Learning to design a minibinder for a bacterial Nudix hydrolase domain-containing protein

Target sequence: MIPIRCKTVSGVALSTIDGETKLLVMKRVKGGFWCHVAGTVEAGETGWQTIIREFGEETGIRVCELYTAHYLEQFYESASNTVEVVPVFVVYCPPNQVVTLNDEHTEYRWCTLAEAKALVSFPGQQALYDHLWHYFVENSPSALMRVAMTP

Starting binder sequence: SRSKMTAEEWKALPPEQREAYEKVFEKVRKGLGGQLTPEDREKLREVFDPEDVVDPDLRRLIQ

This is the structural model for those sequences.
Amino acid sequence: MIPIRCKTVSGVALSTIDGETKLLVMKRVKGGFWCHVAGTVEAGETGWQTIIREFGEETGIRVCELYTAHYLEQFYESASNTVEVVPVFVVYCPPNQVVTLNDEHTEYRWCTLAEAKALVSFPGQQALYDHLWHYFVENSPSALMRVAMTP
Amino acid sequence: SRSKMTAEEWKALPPEQREAYEKVFEKVRKGLGGQLTPEDREKLREVFDPEDVVDPDLRRLIQ
Repeated sequence: MIPIRCKTVSGVALSTIDGETKLLVMKRVKGGFWCHVAGTVEAGETGWQTIIREFGEETGIRVCELYTAHYLEQFYESASNTVEVVPVFVVYCPPNQVVTLNDEHTEYRWCTLAEAKALVSFPGQQALYDHLWHYFVENSPSALMRVAMTP
Repeated sequence: SRSKMTAEEWKALPPEQREAYEKVFEKVRKGLGGQLTPEDREKLREVFDPEDVVDPDLRRLIQ
């Protein structure tokens, strides 16, 4: 039996910055890794409630338009004999979205696809950004993937 | 969680004490995660709690 662990979610924000579509990445204070928003699901939260909270906490972004990315980050972890699964979300923001970081990140950047891929350290992040760009920037996502954010 | 440093604790480390950790982080940032020794992985675990690290690739390195 190989357990599946699904304790975290992640999300990528998109905004039009000075007329160009860009995605948000932030630099972690610990280790200096560039990343996107992510966090652990807390007791009583759904995954989409978690990502809304994490965007508020990490970036100050108020989520108004949220989609499932139609993408799961996943890997087998040999030390624990588990499969880790991370559902991914996409946030569409108004043009020139303002960002206010908490103390876990030192800086942020609104990036083109190429800039984001150059900043991040991991192939999984690069593959995710290619997927998001294709389905959420170059094309319009299916309305069926939109999250109905009910209180 | 054992061995986790908070962001505040990390910022408070003198630069010379951070140097050993930074050498490991540099390997990872440069895509050399396959070259980490067991000692290197232990240094990652001293800074990062697996339960708080949400990047799958980084989490894989600290397990």

All structures here are modelled, and every effect on binding comes from a computed interface score rather than an experiment.

1. What happens when the binder's Phe25 is mutated to Tyr in helix 2 and its Asp57 to Pro in helix 4? Result: the variant ranks far lower, and the start remains the working design. Phe25 rests against target Gly31, while Asp57 touches target Phe122 and hydrogen-bonds to the backbone of Gly124. Proline cannot make that side-chain bond, and tyrosine adds a hydroxyl needing room. Either might matter, but the variant has no reliable pose to inspect.

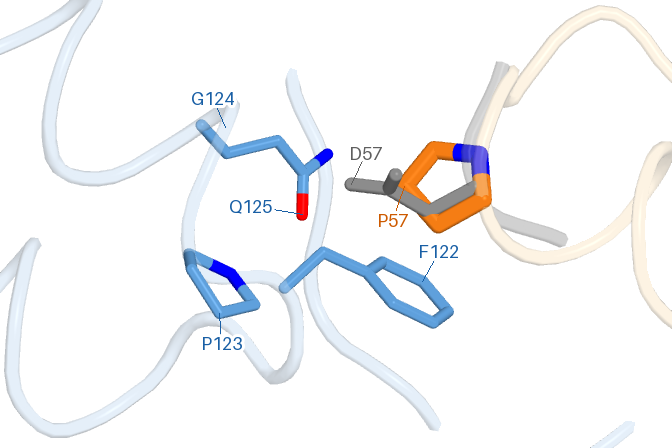
Asp57 to Pro near target Phe122 and Gly124, with the old side chain gray, the new one orange and target residues blue. Each close-up shows one of several predicted models, with close polar atoms joined by dashes; some don't hold up in repeat predictions, and the text doesn't count them.

2. How does helix 4 respond to Arg59 to Thr and Arg60 to Ala? Result: the pair is predicted to be neutral and is not kept. Arg59 forms a salt bridge with target Glu84 but also lies near the like-charged target Arg5. Threonine gives up both, packing against target Phe75 and Glu77, and Ala60 loses arginine's contact with Phe75. Relief from repulsion may offset the lost attractions.

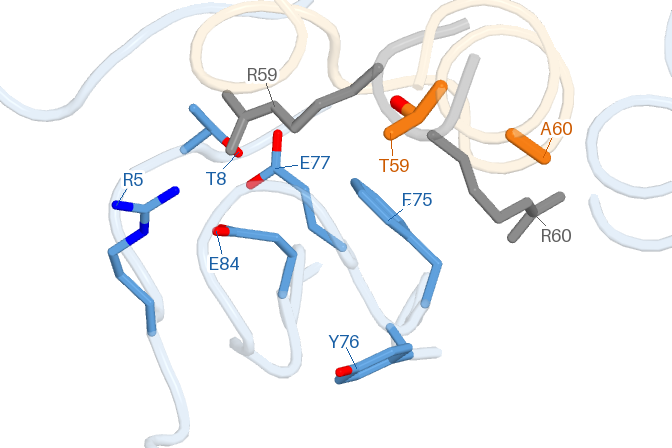
Arg59 to Thr and Arg60 to Ala, with target Arg5, Phe75, Glu77 and Glu84.

3. What about Phe48 to Asp and Glu51 to Lys, in the loop after helix 3? Result: predicted affinity is lower, so both are dropped. Phe48 lies against target Lys30 and Phe33, whereas Glu51 has no lasting contact. The variant cannot be placed with confidence. A small charged group is probably a poor substitute for the ring, though the charge reversal at 51 could also contribute.

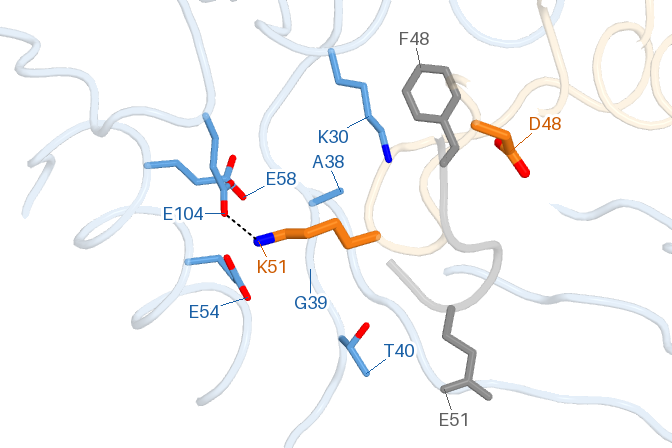
Phe48 to Asp and Glu51 to Lys, with target residues including Lys30, Ala38 and Gly39.

4. What follows from Val28 to Met in helix 2 and Leu58 to Arg in helix 4? Result: the variant is inferior by the score and is set aside. Both original residues pack against target Phe33 and Phe122, forming a hydrophobic cluster. Burying arginine's charge there would be costly, and methionine needs more space than valine. Without a dependable pose, these remain guesses.

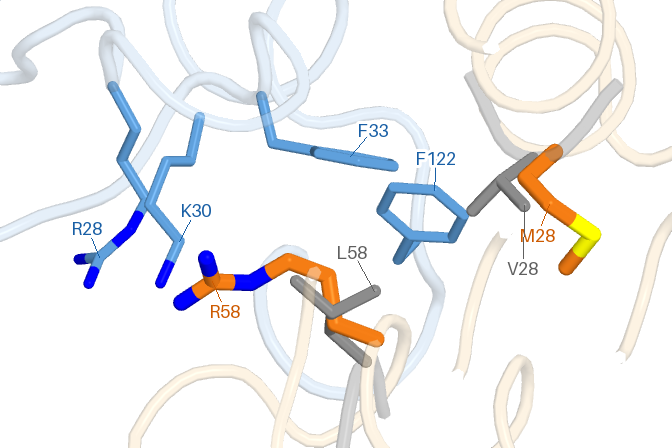
Val28 to Met and Leu58 to Arg beside target Phe33 and Phe122.

5. Do Lys11 to Arg in helix 1 and Gln63 to Asn at the C-terminus make a difference? Result: the ranking is essentially unchanged, and neither is adopted. Arg11 retains the contact with target Val29 and adds a hydrogen bond to the backbone of target Asp103. The shorter Asn63 still hydrogen-bonds to target Glu77 but no longer reaches Ala79. These changes may cancel, or both may matter little.

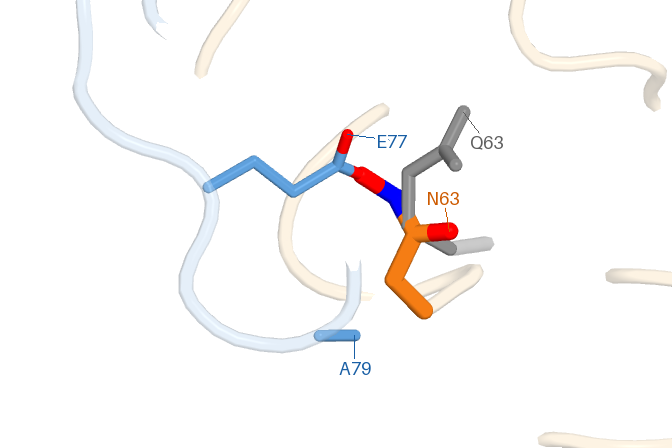
Gln63 to Asn with target Glu77 and Ala79.

6. How do Asp55 to Asn, just before helix 4, and Leu58 to Met fare? Result: the pair is predicted to be beneficial and enters the working design. Asn55 stays against target Phe122 but loses the hydrogen bond to target Gln125. Met58 touches the same target rings as leucine, Phe33 and Phe122. No new contact explains the gain, although removing a charge from position 55 may suit its aromatic neighbour.

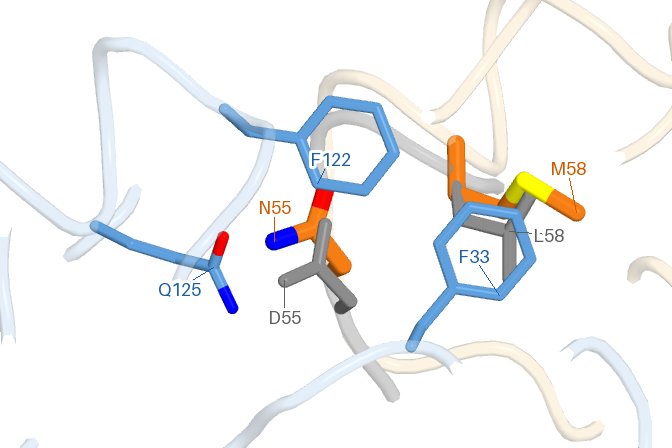
Asp55 to Asn and Leu58 to Met, with target Phe33, Phe122 and Gln125.

7. What is the effect of Val54 to Thr, in the same loop, with Asp57 to Asn? Result: this variant ranks lower and is discarded. Thr54 keeps valine's contacts with target Thr8 and Ala38 but loses Val86. Asn57 still meets target Phe122, without the hydrogen bond to the Gly124 backbone. An amide generally accepts such bonds less strongly than a carboxylate, which is one possible cause.

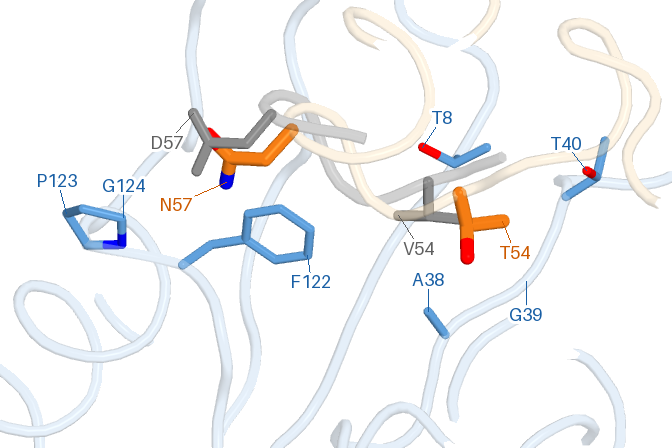
Val54 to Thr and Asp57 to Asn, with target Thr8, Ala38, Phe122 and Gly124.

8. What if Ala7 goes to Val in helix 1 and Asp57 to Glu? Result: predicted affinity is higher, and both mutations are carried forward. Ala7 only grazes the target, while the larger valine packs against target Glu104. Glu57 preserves the negative charge, the contact with target Phe122 and the bond to the Gly124 backbone. Added packing or glutamate's greater preference for helices could account for the gain.

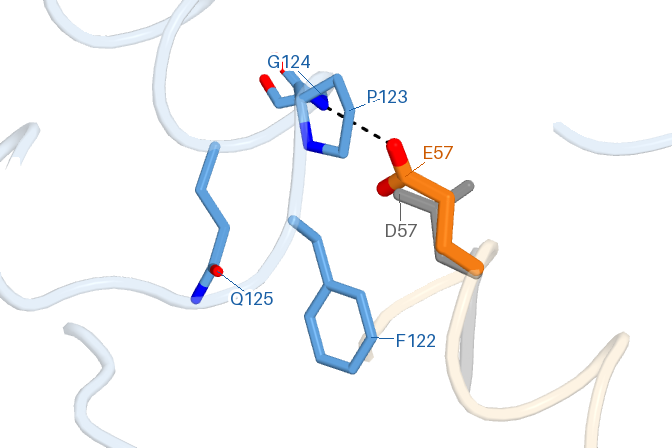
Asp57 to Glu alongside target Phe122, Pro123, Gly124 and Gln125.

9. Where do Val47 to Asp in helix 3 and Arg59 to Gln lead? Result: they are predicted to be strongly deleterious and are rejected. Val47 packs against target Lys30, and Arg59 now forms salt bridges with target Glu77 and Glu84. No trustworthy pose emerges for the variant. Since losing Arg59 is tolerated in variant 2, suspicion leans toward the charge placed at hydrophobic position 47, though neither mutation is tested alone.

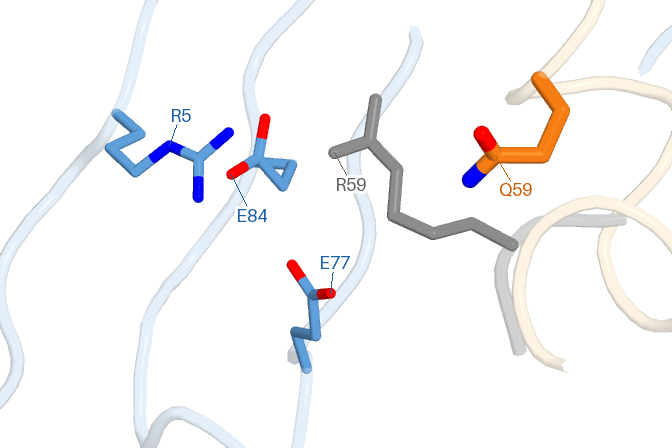
Arg59 to Gln near target Arg5, Glu77 and Glu84, with the variant overlaid on the earlier design's pose.

10. How does the binder take Lys11 to Met and Phe48 to Gln? Result: the variant is inferior by the score, and the working design stands. Met11 touches target Val29 just as lysine does. Gln48 replaces the ring's packing on target Lys30 with a hydrogen bond to that residue's backbone, and binder Glu51 loses a salt bridge to target Arg5. As variant 3 also hints, position 48 may need a nonpolar side chain.

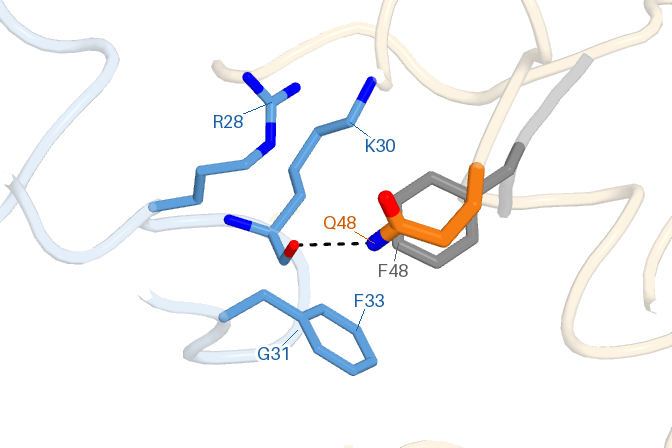
Phe48 to Gln among target Arg28, Lys30, Gly31 and Phe33.

11. What comes of Met5 to Phe, near the N-terminus, and Met58 to Pro? Result: predicted affinity is much lower, so neither is retained. Position 5 keeps its hydrogen bond to target Lys30, made through the binder's backbone. Pro58 loses methionine's contacts with target Phe33 and Phe122, and the binder shifts. Proline seems the likelier cause, as it withdraws from the hydrophobic cluster and may distort helix 4.

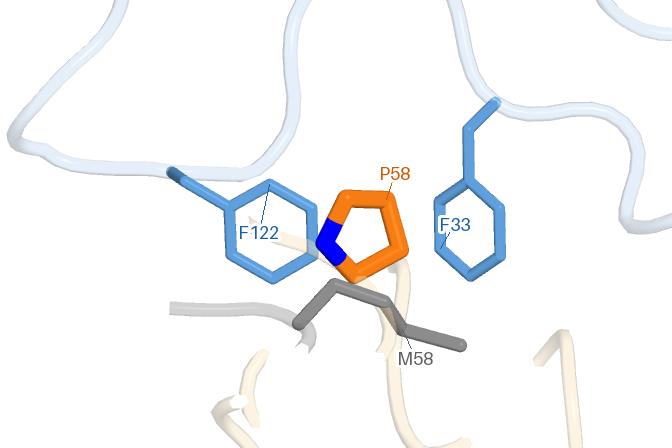
Met58 to Pro next to target Phe33 and Phe122.

12. What do Pro50 to Val, Asn55 to Gln and Arg59 to Glu do together? Result: the trio ranks lower and is left behind. Loop residue Val50 only brushes target Glu84, while Gln55 adds target Gln125 to its Phe122 contact. Glu59 forfeits the salt bridges to target Glu77 and Glu84 and puts a negative charge near Glu77. Repulsion is a plausible cause, but binder Glu51 also loses salt bridges to target Arg5 and Lys7.

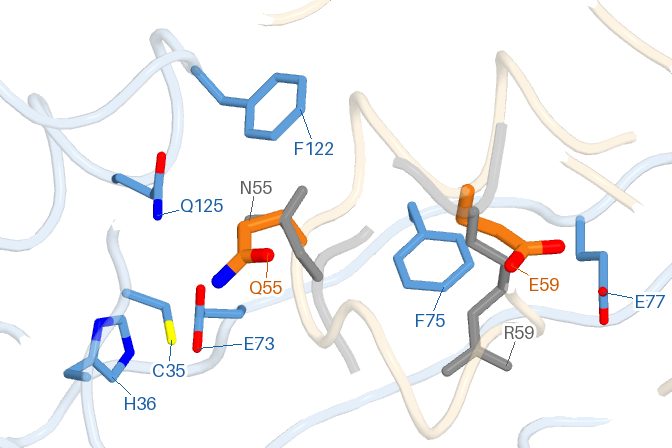
Arg59 to Glu and Asn55 to Gln, with target Phe75, Glu77, Phe122 and Gln125.

13. How does Thr6 to Ser, just before helix 1, combine with Asn55 to Tyr? Result: the variant is superior by the score and becomes the working design. Position 6 hardly meets target Lys30 in either form. Tyr55 packs against target Phe122 and Gln125 and hydrogen-bonds to the latter. Its broad ring and polar tip seem suited to this mixed surface, making it the more likely contributor.

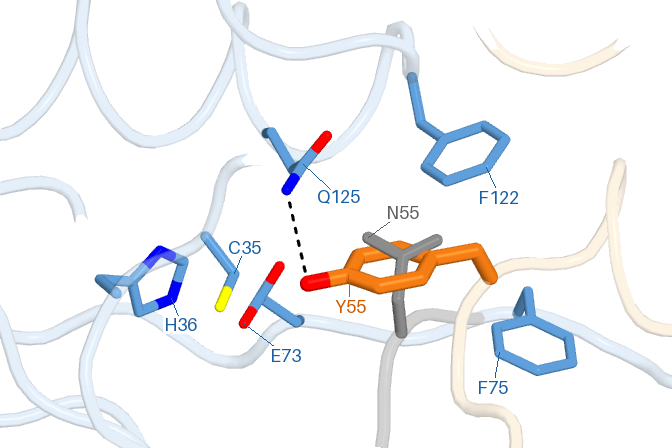
Asn55 to Tyr, with target residues including Phe75, Phe122 and Gln125.

14. What about Ser3 to Gly near the N-terminus, Val54 to Thr and Met58 to Leu? Result: this set ranks higher, and all three are kept. Gly3 gives up a hydrogen bond to target Lys30, and Leu58 touches target Phe33 but not Phe122. Thr54 adds target Thr8 to its Val86 contact, while the backbone of binder Glu51 gains a bond to target Lys7. The loop may be better seated. Thr54 also appears in the lower-ranked variant 7, so its value may depend on its companions.

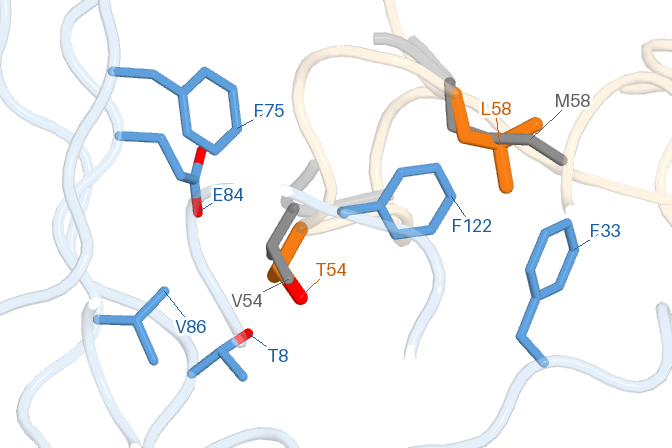
Val54 to Thr and Met58 to Leu, with target Thr8, Phe33, Val86 and Phe122.

15. What happens with Phe48 to Tyr and Glu57 to Asn? Result: the variant is far inferior by the score and is not adopted. Tyr48 gains hydrogen bonds to target Arg28 and the Lys30 backbone but leaves target Phe33. Asn57 still touches target Phe122. The binder moves, and its Val28 loses contact with Phe122, suggesting that the new bonds do not compensate for disturbed packing.

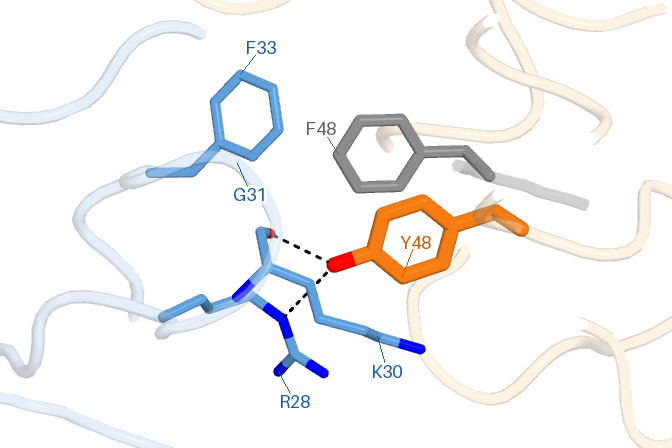
Phe48 to Tyr with target Arg28, Lys30, Gly31 and Phe33.

16. And if Phe48 to Tyr and Glu57 to Asn are joined by Asp52 to Glu in the loop? Result: predicted affinity is again far below the working design's, which stays in place. Tyr48 makes the same hydrogen bonds and this time retains target Phe33, but the binder shifts and its Val28 loses that ring. Asn57 remains against target Phe122. Glu52 lacks aspartate's salt bridge to target Lys7, so keeping a charge does not guarantee keeping its partner.

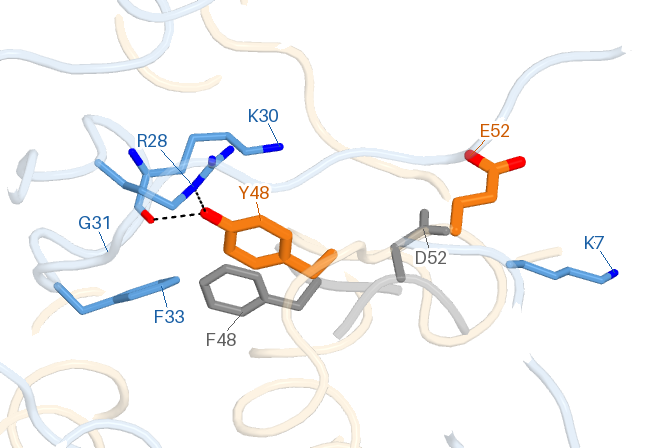
Phe48 to Tyr and Asp52 to Glu, with target Lys7, Arg28, Lys30 and Phe33.

17. How does the loop respond to Thr54 to Val and Tyr55 to Asp, its starting residues? Result: the reversion is predicted to be strongly deleterious and is dropped. Val54 trades target Val86 for Ala38, and Asp55 touches target Phe122 but not Gln125. Binder Glu51 also loses its backbone bonds to target Arg5 and Lys7. Together with variants 13 and 14, this suggests that Thr54 and Tyr55 jointly help position the loop.

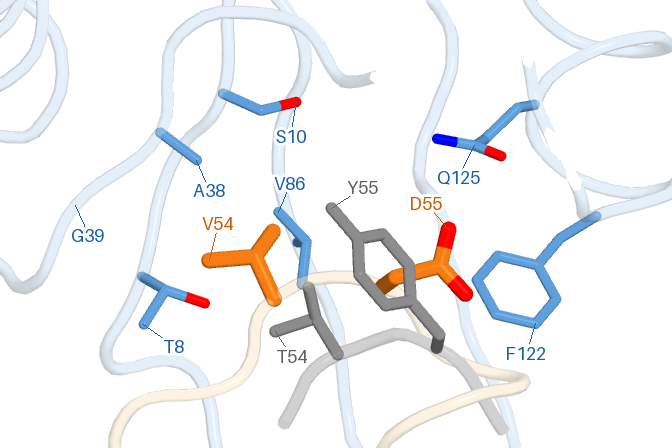
Thr54 to Val and Tyr55 to Asp, with target Thr8, Ala38, Val86, Phe122 and Gln125.

18. What is the outcome of Val28 to Ile with Glu57 to Asn? Result: the variant ranks lower and is not kept. Ile28 holds target Phe33 but loses Phe122, which Asn57 continues to touch, and the pose shifts. Isoleucine may fit the cluster less well. Every variant with Asn57 also ranks lower, hinting that an acid is preferred there, though this mutation never appears alone.

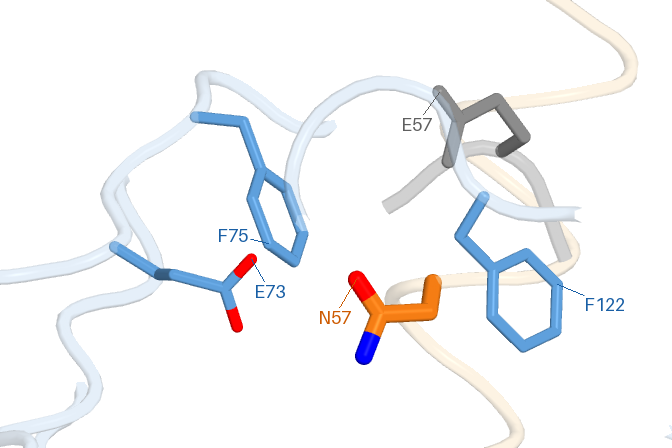
Glu57 to Asn near target Glu73, Phe75 and Phe122, with the old binder overlaid on the new pose.

The best design overall is variant 14, which ranks far above the start and has a confidently predicted interface. Its net mutations are Ser3 to Gly, Thr6 to Ser, Ala7 to Val, Val54 to Thr, Asp55 to Tyr and Asp57 to Glu.

Final binder sequence: SRGKMSVEEWKALPPEQREAYEKVFEKVRKGLGGQLTPEDREKLREVFDPEDVTYPELRRLIQ

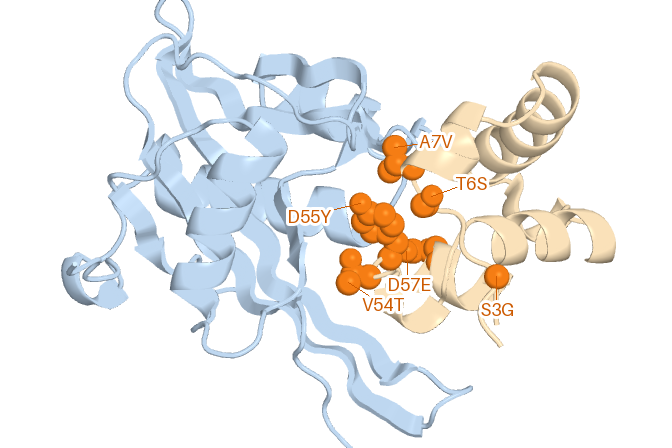
The whole final complex, with the target pale blue, the binder pale orange and side chains that differ from the start as orange spheres.

What does this target want from a binder? Mutations always come in groups here, so preferences at single positions are inferences. The predictions favor hydrophobic cover for target Phe33 and Phe122, with Val at binder position 28 and Leu or Met at 58. Binder Trp10, Val47 and Phe48 pack against target Lys30, and binder Arg29 hydrogen-bonds to the target's Gly31 backbone.

The predictions also favor Tyr55 against target Phe122 and Gln125, accompanied by Thr54 on target Thr8 and Val86, and an acidic residue at 57. Binder Glu51 and Asp52 complement target Arg5 and Lys7. Binder Arg59 pairs with target Glu84, although Thr is tolerated there in one combination.

On this evidence, avoid proline at 57 or 58, asparagine at 57, charges at 47, 48 or 58, polar replacements for Phe48, and larger residues at 28. Variants that gain hydrogen bonds while disturbing the nonpolar packing tend to have lower predicted affinity.